The target is an ASCH domain-containing protein from Bacillales, and the chain used here may be only one domain of it.

Target sequence: MEHSMGLYEAPFNSMKARHKTVEVRLNDPKRRKIDIGDTIRFTKLPEDGETLTVEVTALRTYPTFKDMYRDIPAKDMDADNRTIEAMVESTYEIYTQQQEIEWGTLAIEIRLLK

The binder is a small helical protein of 67 residues, and it began as this sequence: MEITLDEAFDIAIKLMPDAAAHLKKPREKYGLKAKVSEEAIKKLDEMDKFDRLRNFVLLIREYGKKR

Modelled complex:
């Protein structure tokens, strides 16, 4: 199955360059439809146009983003110069703690296809 | 075609009323003088509801950096 998601320019370019191999999201109902072996087509944001397609190679769930960041190498998320505290603070700008409590978190390991 | 970030936050709160309290801190942080594409903000309504808050905050983060 192919899924569609947006990815802003910096993480998009990092994934295209094969530096970023793990994408971080809430484990909401949309993400829960993803299975290993599925594909994701990422569209570069904020301007529609460029896309990239990846294969899902692993899925890992965590109760919190902090638990995830303690487990997954920061370099795989292209974040190896950031503290876990800084990563969590940045994440809580884009997701509420209520969303984290309700859904949990998902690490999506990917391999670039094109 | 462009609107202020202040106008963009008003639109976002109407689309996502449950996120209003959460958006107070980003609204203070990113300066209300900058402009964003009205079209980009309108696309939030077309997005899956689970992506709206994330993509709005990332959008204002991008436009806030350009100032």
């Amino acid at each position: 199955m192919e899924h569609s998601m947006g990815l802003y320019e910096a993480p998009f370019n990092s994934m295209k360059a094969r530096h970023k191999t793990v994408e971080v999201r809430l484990n909401d109902p949309k993400r829960r439809k993803i299975d290993i072996g599925d594909t994701i087509r990422f569209t570069k944001l904020p301007e529609d146009g460029e896309t990239l397609t990846v294969e899902v190679t692993a899925l890992r769930t965590y109760p919190t983003f902090k638990d995830m960041y303690r487990d997954i190498p920061a370099k795989d998320m292209d974040a190896d110069n950031r503290t876990i505290e800084a990563m969590v603070e940045s994440t809580y700008e884009i997701y509420t703690q209520q969303q984290e409590i309700e859904w949990g978190t998902l690490a999506i390991e990917i391999r670039l296809l094109k | 075609m462009e609107i202020t970030l202040d106008e963009a936050f008003d639109i976002a709160i109407k689309l996502m009323p449950d996120a209003a309290a959460h958006l107070k801190k980003p609204r203070e942080k990113y300066g209300l003088k900058a402009k964003v594409s009205e079209e980009a903000i309108k696309k939030l309504d077309e997005m899956d509801k689970f992506d709206r808050l994330r993509n709005f905050v990332l959008l204002i983060r991008e436009y806030g950096k350009k100032r």

Every structure and every verdict on binding in this talk came out of a computer, and nobody has tested any of it at the bench.

The first round made one swap, Phe50 to Lys. Once it was in the sequence, affinity was predicted to be lower, so the starting design stayed the current lead. Position 50 is on the binder's last helix, where Phe50 had rested against the target's Asp28, Pro29 and Trp103. In the model, Lys50 kept only Pro29. The likely cost was lost contact area, with no new bond to Asp28 to make up for it.

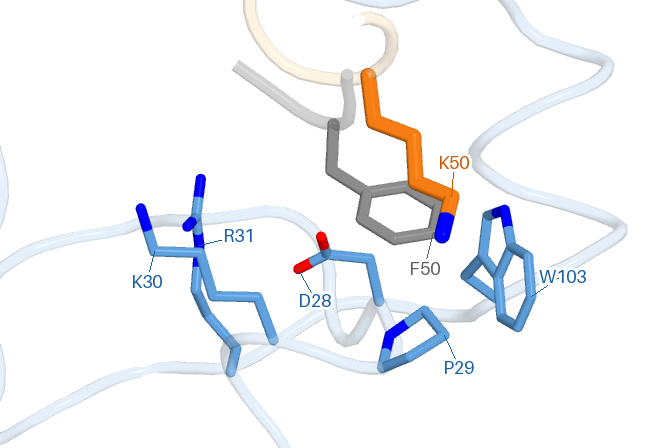
Phe50 to Lys, with the old side chain in gray, the new one in orange and the target's Asp28, Pro29, Lys30, Arg31 and Trp103 in blue. In every panel, a dashed line is a polar contact in that particular model; the discussion ignores those that don't recur across predictions.

The next round combined Tyr30 to Arg, Lys43 to Tyr and Arg54 to Tyr. After these swaps, the predicted affinity for the target was much lower, and the lead did not change. In the lead, Tyr30 hydrogen-bonded to the target's Glu93, while Lys43 made no real contact with the target. Arg54, on the last helix, formed a salt bridge with Glu23 and lay along Arg25, Ile94 and Tyr95. Tyrosine has no positive charge to offer Glu23, which may have hurt. But the model found no docking it could trust, and the swaps came together, so the blame can't be assigned.

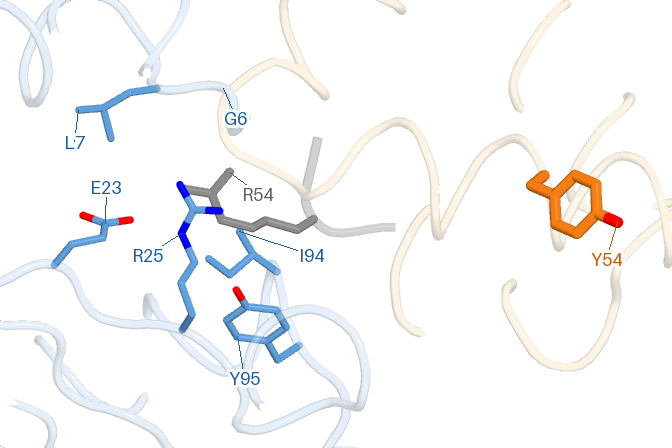
Arg54 to Tyr, laid onto the earlier design's pose, with the target's Gly6, Leu7, Glu23, Arg25, Ile94 and Tyr95.

It was the Val57 to Ala variant whose binding was assessed next, and that binding was predicted to be weaker than the current lead's. The lead was kept. Val57, in the middle of the last helix, had packed against the target's Glu93 and Ile94. Ala57 reached only Ile94, and the binder's His22 also lost its hold on Glu93. Alanine is smaller, so it probably left this spot underfilled.

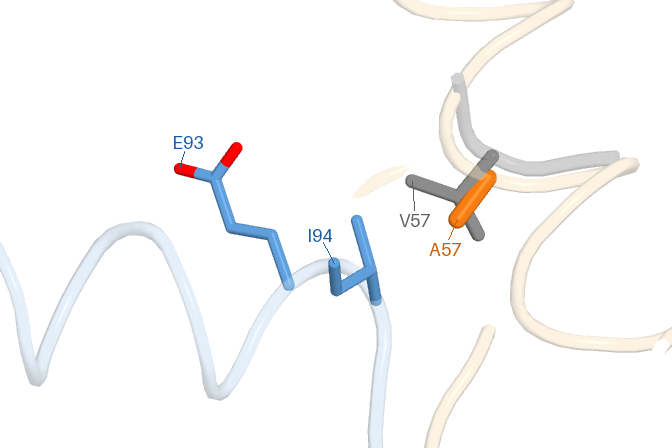
Val57 to Ala, with the target's Glu93 and Ile94.

Then came Asp51 to Glu, Leu53 to Asn and Arg54 to Val, all on the last helix. Once they were in the sequence, affinity was predicted to be far lower, and the lead stood. Asp51 had formed salt bridges with the target's Lys30 and Arg31, Leu53 had only grazed the target, and Arg54 had paired with Glu23. Valine can't replace that last charge, which is one plausible cause. With no dependable docking and three swaps at once, it stays a guess, and nothing here shows how glutamate alone would do at 51.

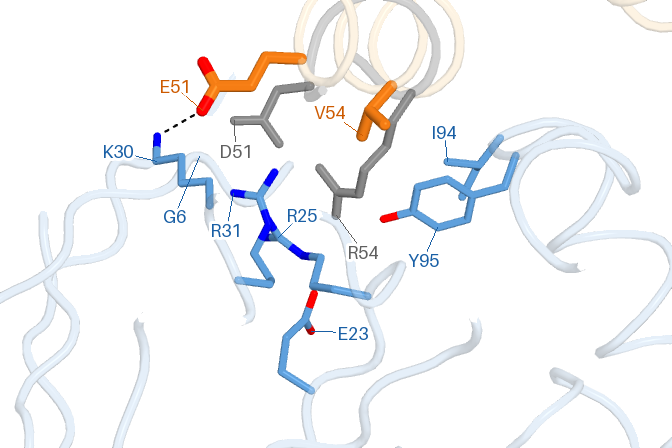
Arg54 to Val and Asp51 to Glu, with the target's Gly6, Glu23, Arg25, Lys30, Arg31, Ile94 and Tyr95.

The following round tested position 51 by itself. After Asp51 to Leu, the predicted affinity for the target was much lower, and the lead held its place. The aspartate had faced the positive charges of the target's Lys30 and Arg31. Leucine is oily and uncharged, so it probably couldn't answer them. The variant's docking was too uncertain for its new contacts to be read.

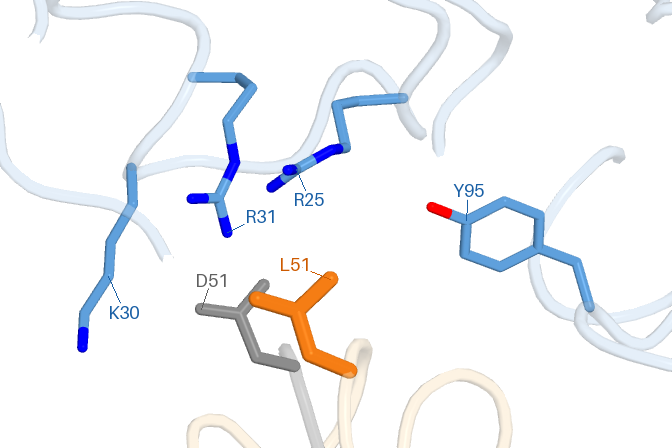
Asp51 to Leu, with the target's Arg25, Lys30, Arg31 and Tyr95.

It was the Glu62 to Ala variant whose binding came next, and that binding was predicted to be about on par with the current lead's. The swap was not carried forward. Glu62, near the end of the last helix, had only brushed the target's Tyr8, and Ala62 made no lasting contact. With so little there to lose, a small effect makes sense.

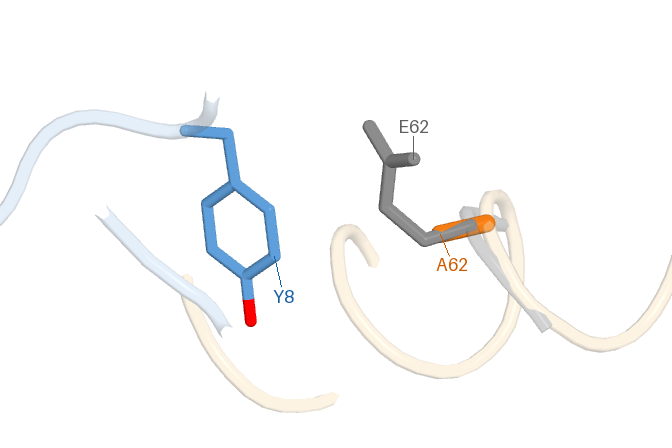
Glu62 to Ala, with the target's Tyr8.

The next round joined His22 to Gln, Phe50 to Tyr and Asp51 to Ala. Once these were in the sequence, affinity was predicted to be far lower, and the lead remained. Tyr50 kept Phe50's contacts with the target's Asp28, Pro29 and Trp103. Gln22, on the second helix, lost its predecessor's contacts with Glu93 but kept those with Tyr92 and Thr96. Ala51 gave up the salt bridges to Lys30 and Arg31, though the binder's Asp48 picked up one with Arg31. The missing charge at 51 is a reasonable suspect, but this round couldn't isolate it.

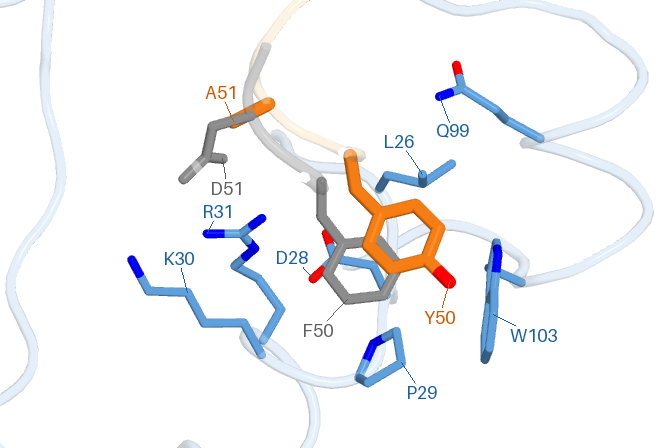
Phe50 to Tyr and Asp51 to Ala, with the target's Leu26, Asp28, Pro29, Lys30, Arg31, Gln99 and Trp103.

After Leu59 to Ser, the predicted affinity for the target was lower, and the lead stayed put. Leu59, on the last helix, had packed against the target's Tyr8 and Pro46. Ser59 still met Tyr8 but not Pro46. Elsewhere, Arg54 lost its hydrogen bond to Tyr95. Serine is smaller and more polar, so it probably suited this greasy patch less well.

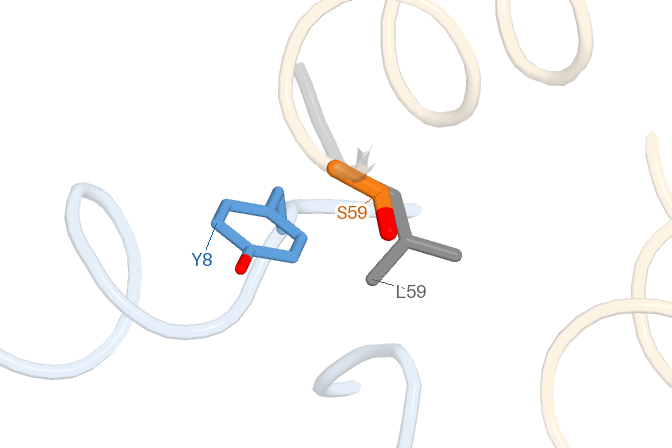
Leu59 to Ser, with the old binder laid onto the new pose and the target's Tyr8.

It was the Glu62 to Met variant whose binding was assessed next, and that binding was predicted to be stronger than the current lead's. Met62 became part of the new lead. Where the glutamate had hardly met Tyr8, the methionine packed against both Tyr8 and Pro46 of the target, and the binder's Tyr63 also settled on Pro46. Removing the charge with alanine had changed little, so the gain probably came from methionine's long, oily side chain.

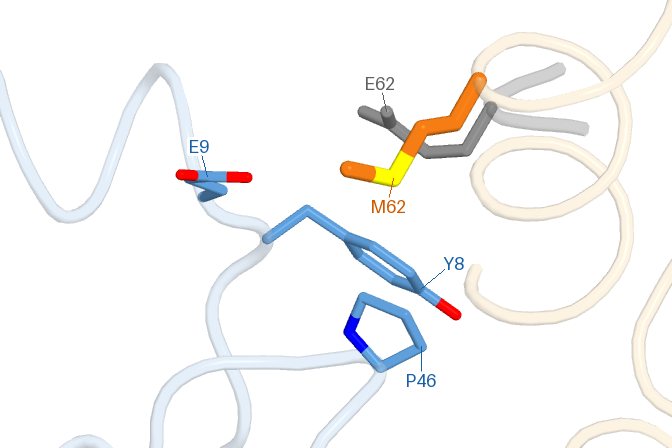
Glu62 to Met, with the target's Tyr8, Glu9 and Pro46.

The next swap, Ala40 to Tyr, was made on that lead. Once it was in the sequence, affinity was predicted to be higher, and Tyr40 was carried forward too. Position 40 is on the third helix, where the alanine had made no steady contact with the target. Tyr40 hydrogen-bonded to the target's Tyr8 and packed against Pro46. A large aromatic side chain with a hydroxyl group could plausibly do both jobs.

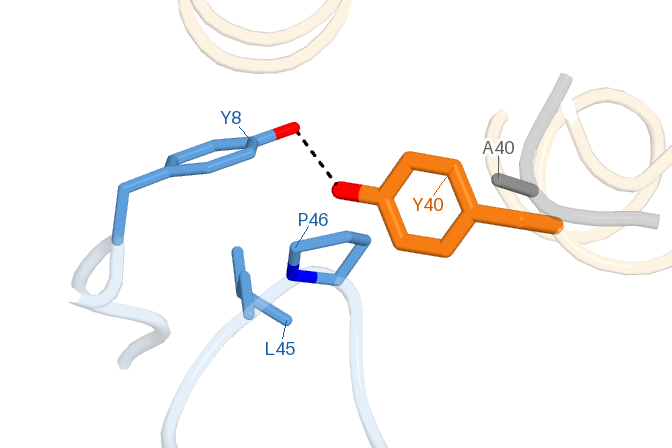
Ala40 to Tyr, with the target's Tyr8, Leu45 and Pro46.

Another triple followed: Ala19 to Glu, Pro26 to Val and Phe50 to Asn. After these swaps, the predicted affinity for the target was higher, and all three joined the lead. Glu19 and Val26 barely met the target. Asn50 gave up Phe50's contacts with Pro29 and Trp103 but hydrogen-bonded to Asp28. The binder's Leu53 now packed against Ile94. A polar, uncharged side chain plausibly suits a spot beside an aspartate, but the swaps arrived together, so none can claim the gain.

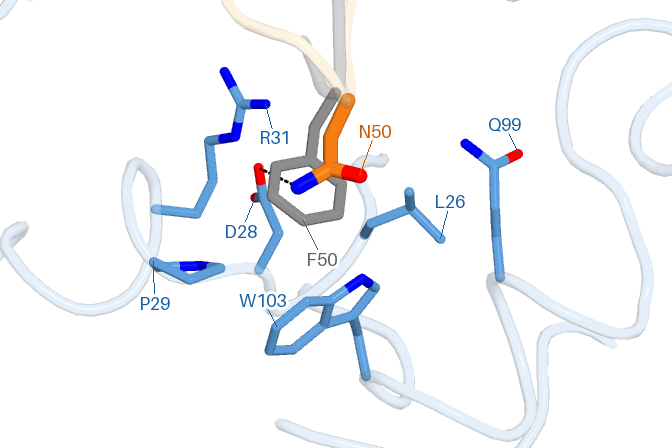
Phe50 to Asn, with the target's Leu26, Asp28, Pro29, Arg31, Gln99 and Trp103.

It was the Arg61 to Asn variant whose binding was assessed next, and that binding was predicted to be about on par with the current lead's. The arginine stayed. Arg61, on the last helix, had hydrogen-bonded to the target's Ser90 and formed a salt bridge with Glu93. Asn61 kept only a hydrogen bond to Glu93. Those contacts alone would suggest a loss, so they don't explain the result.

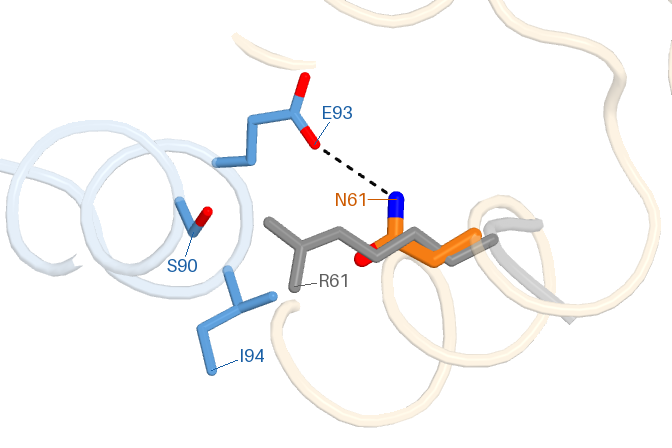
Arg61 to Asn, with the target's Ser90, Glu93 and Ile94.

Position 57 came back with a bigger side chain. Once Val57 to Tyr was in the sequence, affinity was predicted to be far lower, and the lead kept its valine. Tyr57 still packed against Ile94 but not Glu93, and the binder's His22 and Lys29 lost their contacts with Glu93 as well. Tyrosine was probably too bulky here, just as alanine had seemed too small.

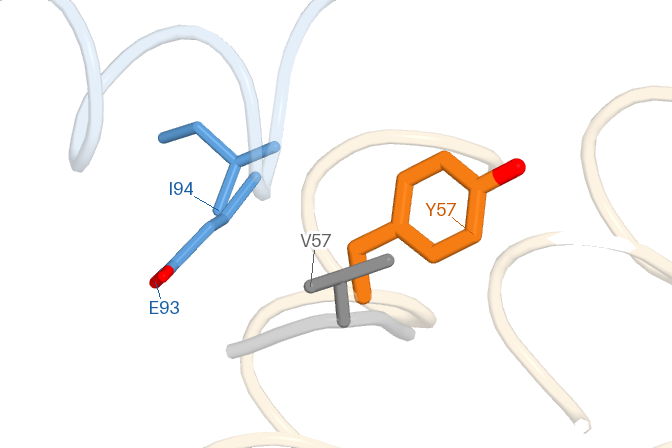
Val57 to Tyr, with the target's Glu93 and Ile94.

After Leu59 to Phe, the predicted affinity for the target was lower, and the lead was unchanged. Phe59 still packed against Tyr8 and Pro46, and the binder's Tyr63 even gained contact with Pro46. The contacts at this position don't account for the drop.

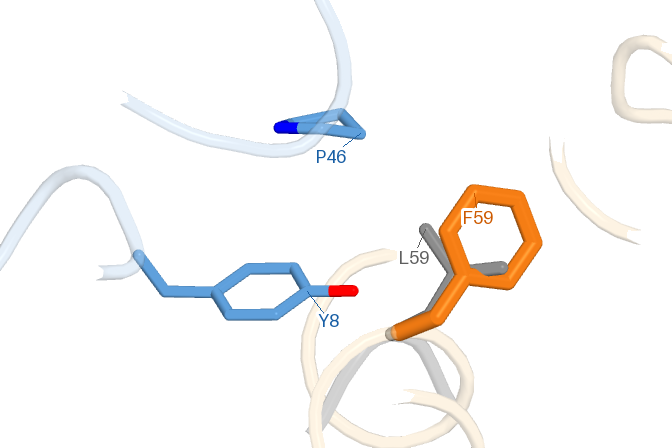
Leu59 to Phe, with the target's Tyr8 and Pro46.

It was the Tyr40 to Leu variant whose binding was assessed next, and that binding was predicted to be much weaker than the current lead's. Tyr40 stayed. Leu40 still packed against Pro46 but lost the hydrogen bond to Tyr8, since leucine has no polar group to make one. That loss probably mattered, although contacts at the binder's Asp48, Asn50 and Leu53 thinned out too.

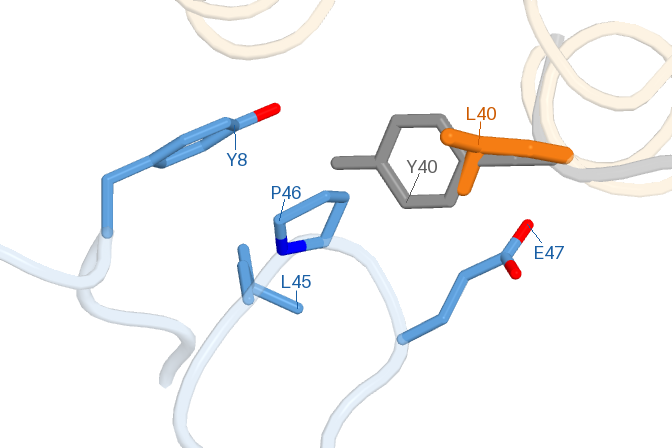
Tyr40 to Leu, with the target's Tyr8, Leu45, Pro46 and Glu47.

Next, Asp51 to Ala was tried without companions. Once it was in the sequence, affinity was predicted to be lower, and the lead kept its aspartate. Ala51 lost the salt bridges to Lys30 and Arg31. The binder's Asp48 formed salt bridges with both, yet that apparently didn't make up for the missing charge.

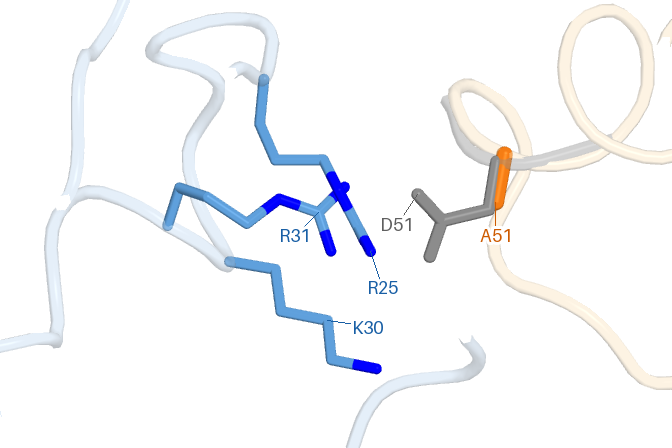
Asp51 to Ala, with the target's Arg25, Lys30 and Arg31.

Then Asp51 to Thr, Leu59 to Asp and Tyr63 to Ala went in together. After these swaps, the predicted affinity for the target was much lower, and the lead stood. Threonine removes the charge at 51, and aspartate puts one where Leu59 had packed against Tyr8 and Pro46. Either could have hurt, but the docking was unreliable and the swaps can't be separated.

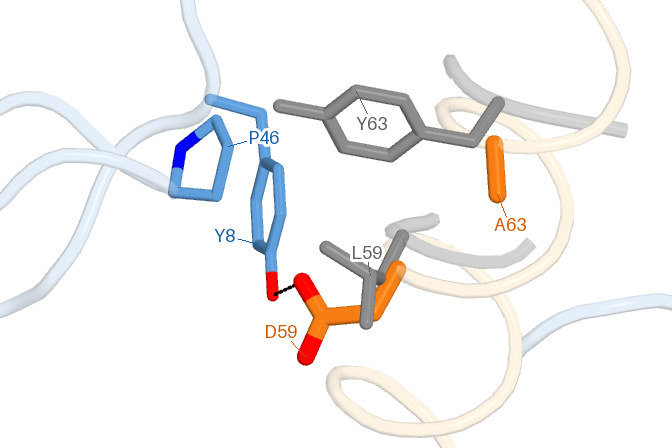
Leu59 to Asp and Tyr63 to Ala, with the target's Tyr8 and Pro46.

It was the Tyr40 to Val variant whose binding was assessed next, and that binding was predicted to be much weaker than the current lead's, which was kept. Valine is smaller than tyrosine and has no hydroxyl group for Tyr8, a likely handicap. No trustworthy docking emerged, so its actual contacts remain unknown.

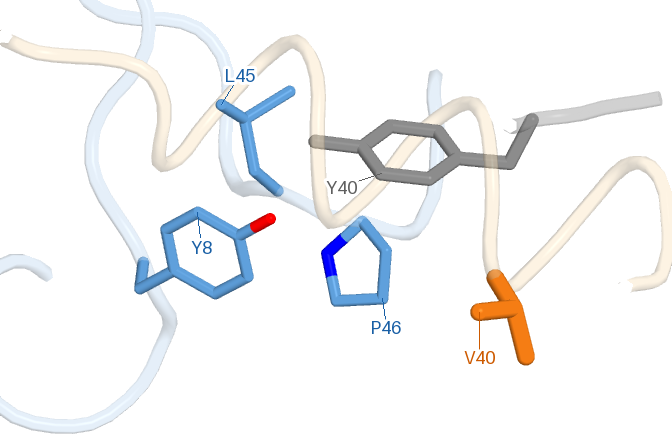
Tyr40 to Val, laid onto the earlier design's pose, with the target's Tyr8, Leu45 and Pro46.

That left the lead with Glu19, Val26, Tyr40, Asn50 and Met62 as the best design overall, with predicted binding much stronger than the start's.

Final sequence: MEITLDEAFDIAIKLMPDEAAHLKKVREKYGLKAKVSEEYIKKLDEMDKNDRLRNFVLLIRMYGKKR

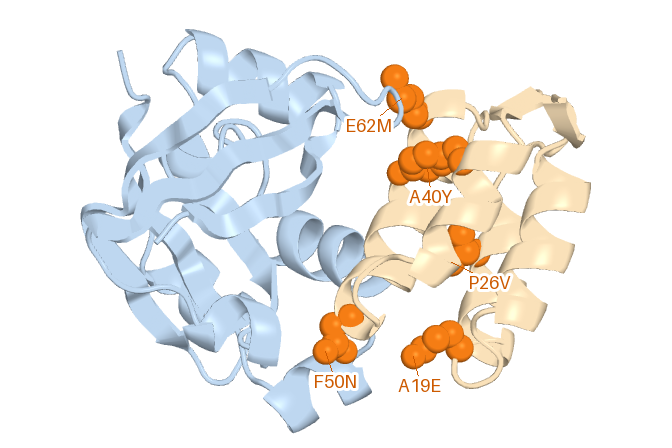
The whole final complex, with the target in pale blue, the binder in pale orange and the side chains that differ from the start as orange spheres.

So what does this target seem to want? Around its Tyr8 and Pro46, the predictions favor tyrosine at binder position 40, leucine at 59 and methionine at 62. Leucine or valine at 40 did badly, as did serine or phenylalanine at 59. Facing Lys30 and Arg31, they favor aspartate at 51: alanine and leucine each lowered predicted affinity on their own, while glutamate and threonine were tried only in company. Against Glu93 and Ile94, they favor a mid-sized valine at 57, neither trimmed to alanine nor swollen to tyrosine.

Beside Asp28, lysine at 50 is best avoided. Asparagine looks promising there, though it arrived with other swaps. Arg54, with its salt bridge to Glu23, is worth keeping as a precaution, since it was replaced only in combinations. Position 61 looks more forgiving, with arginine and asparagine predicted to be about equal.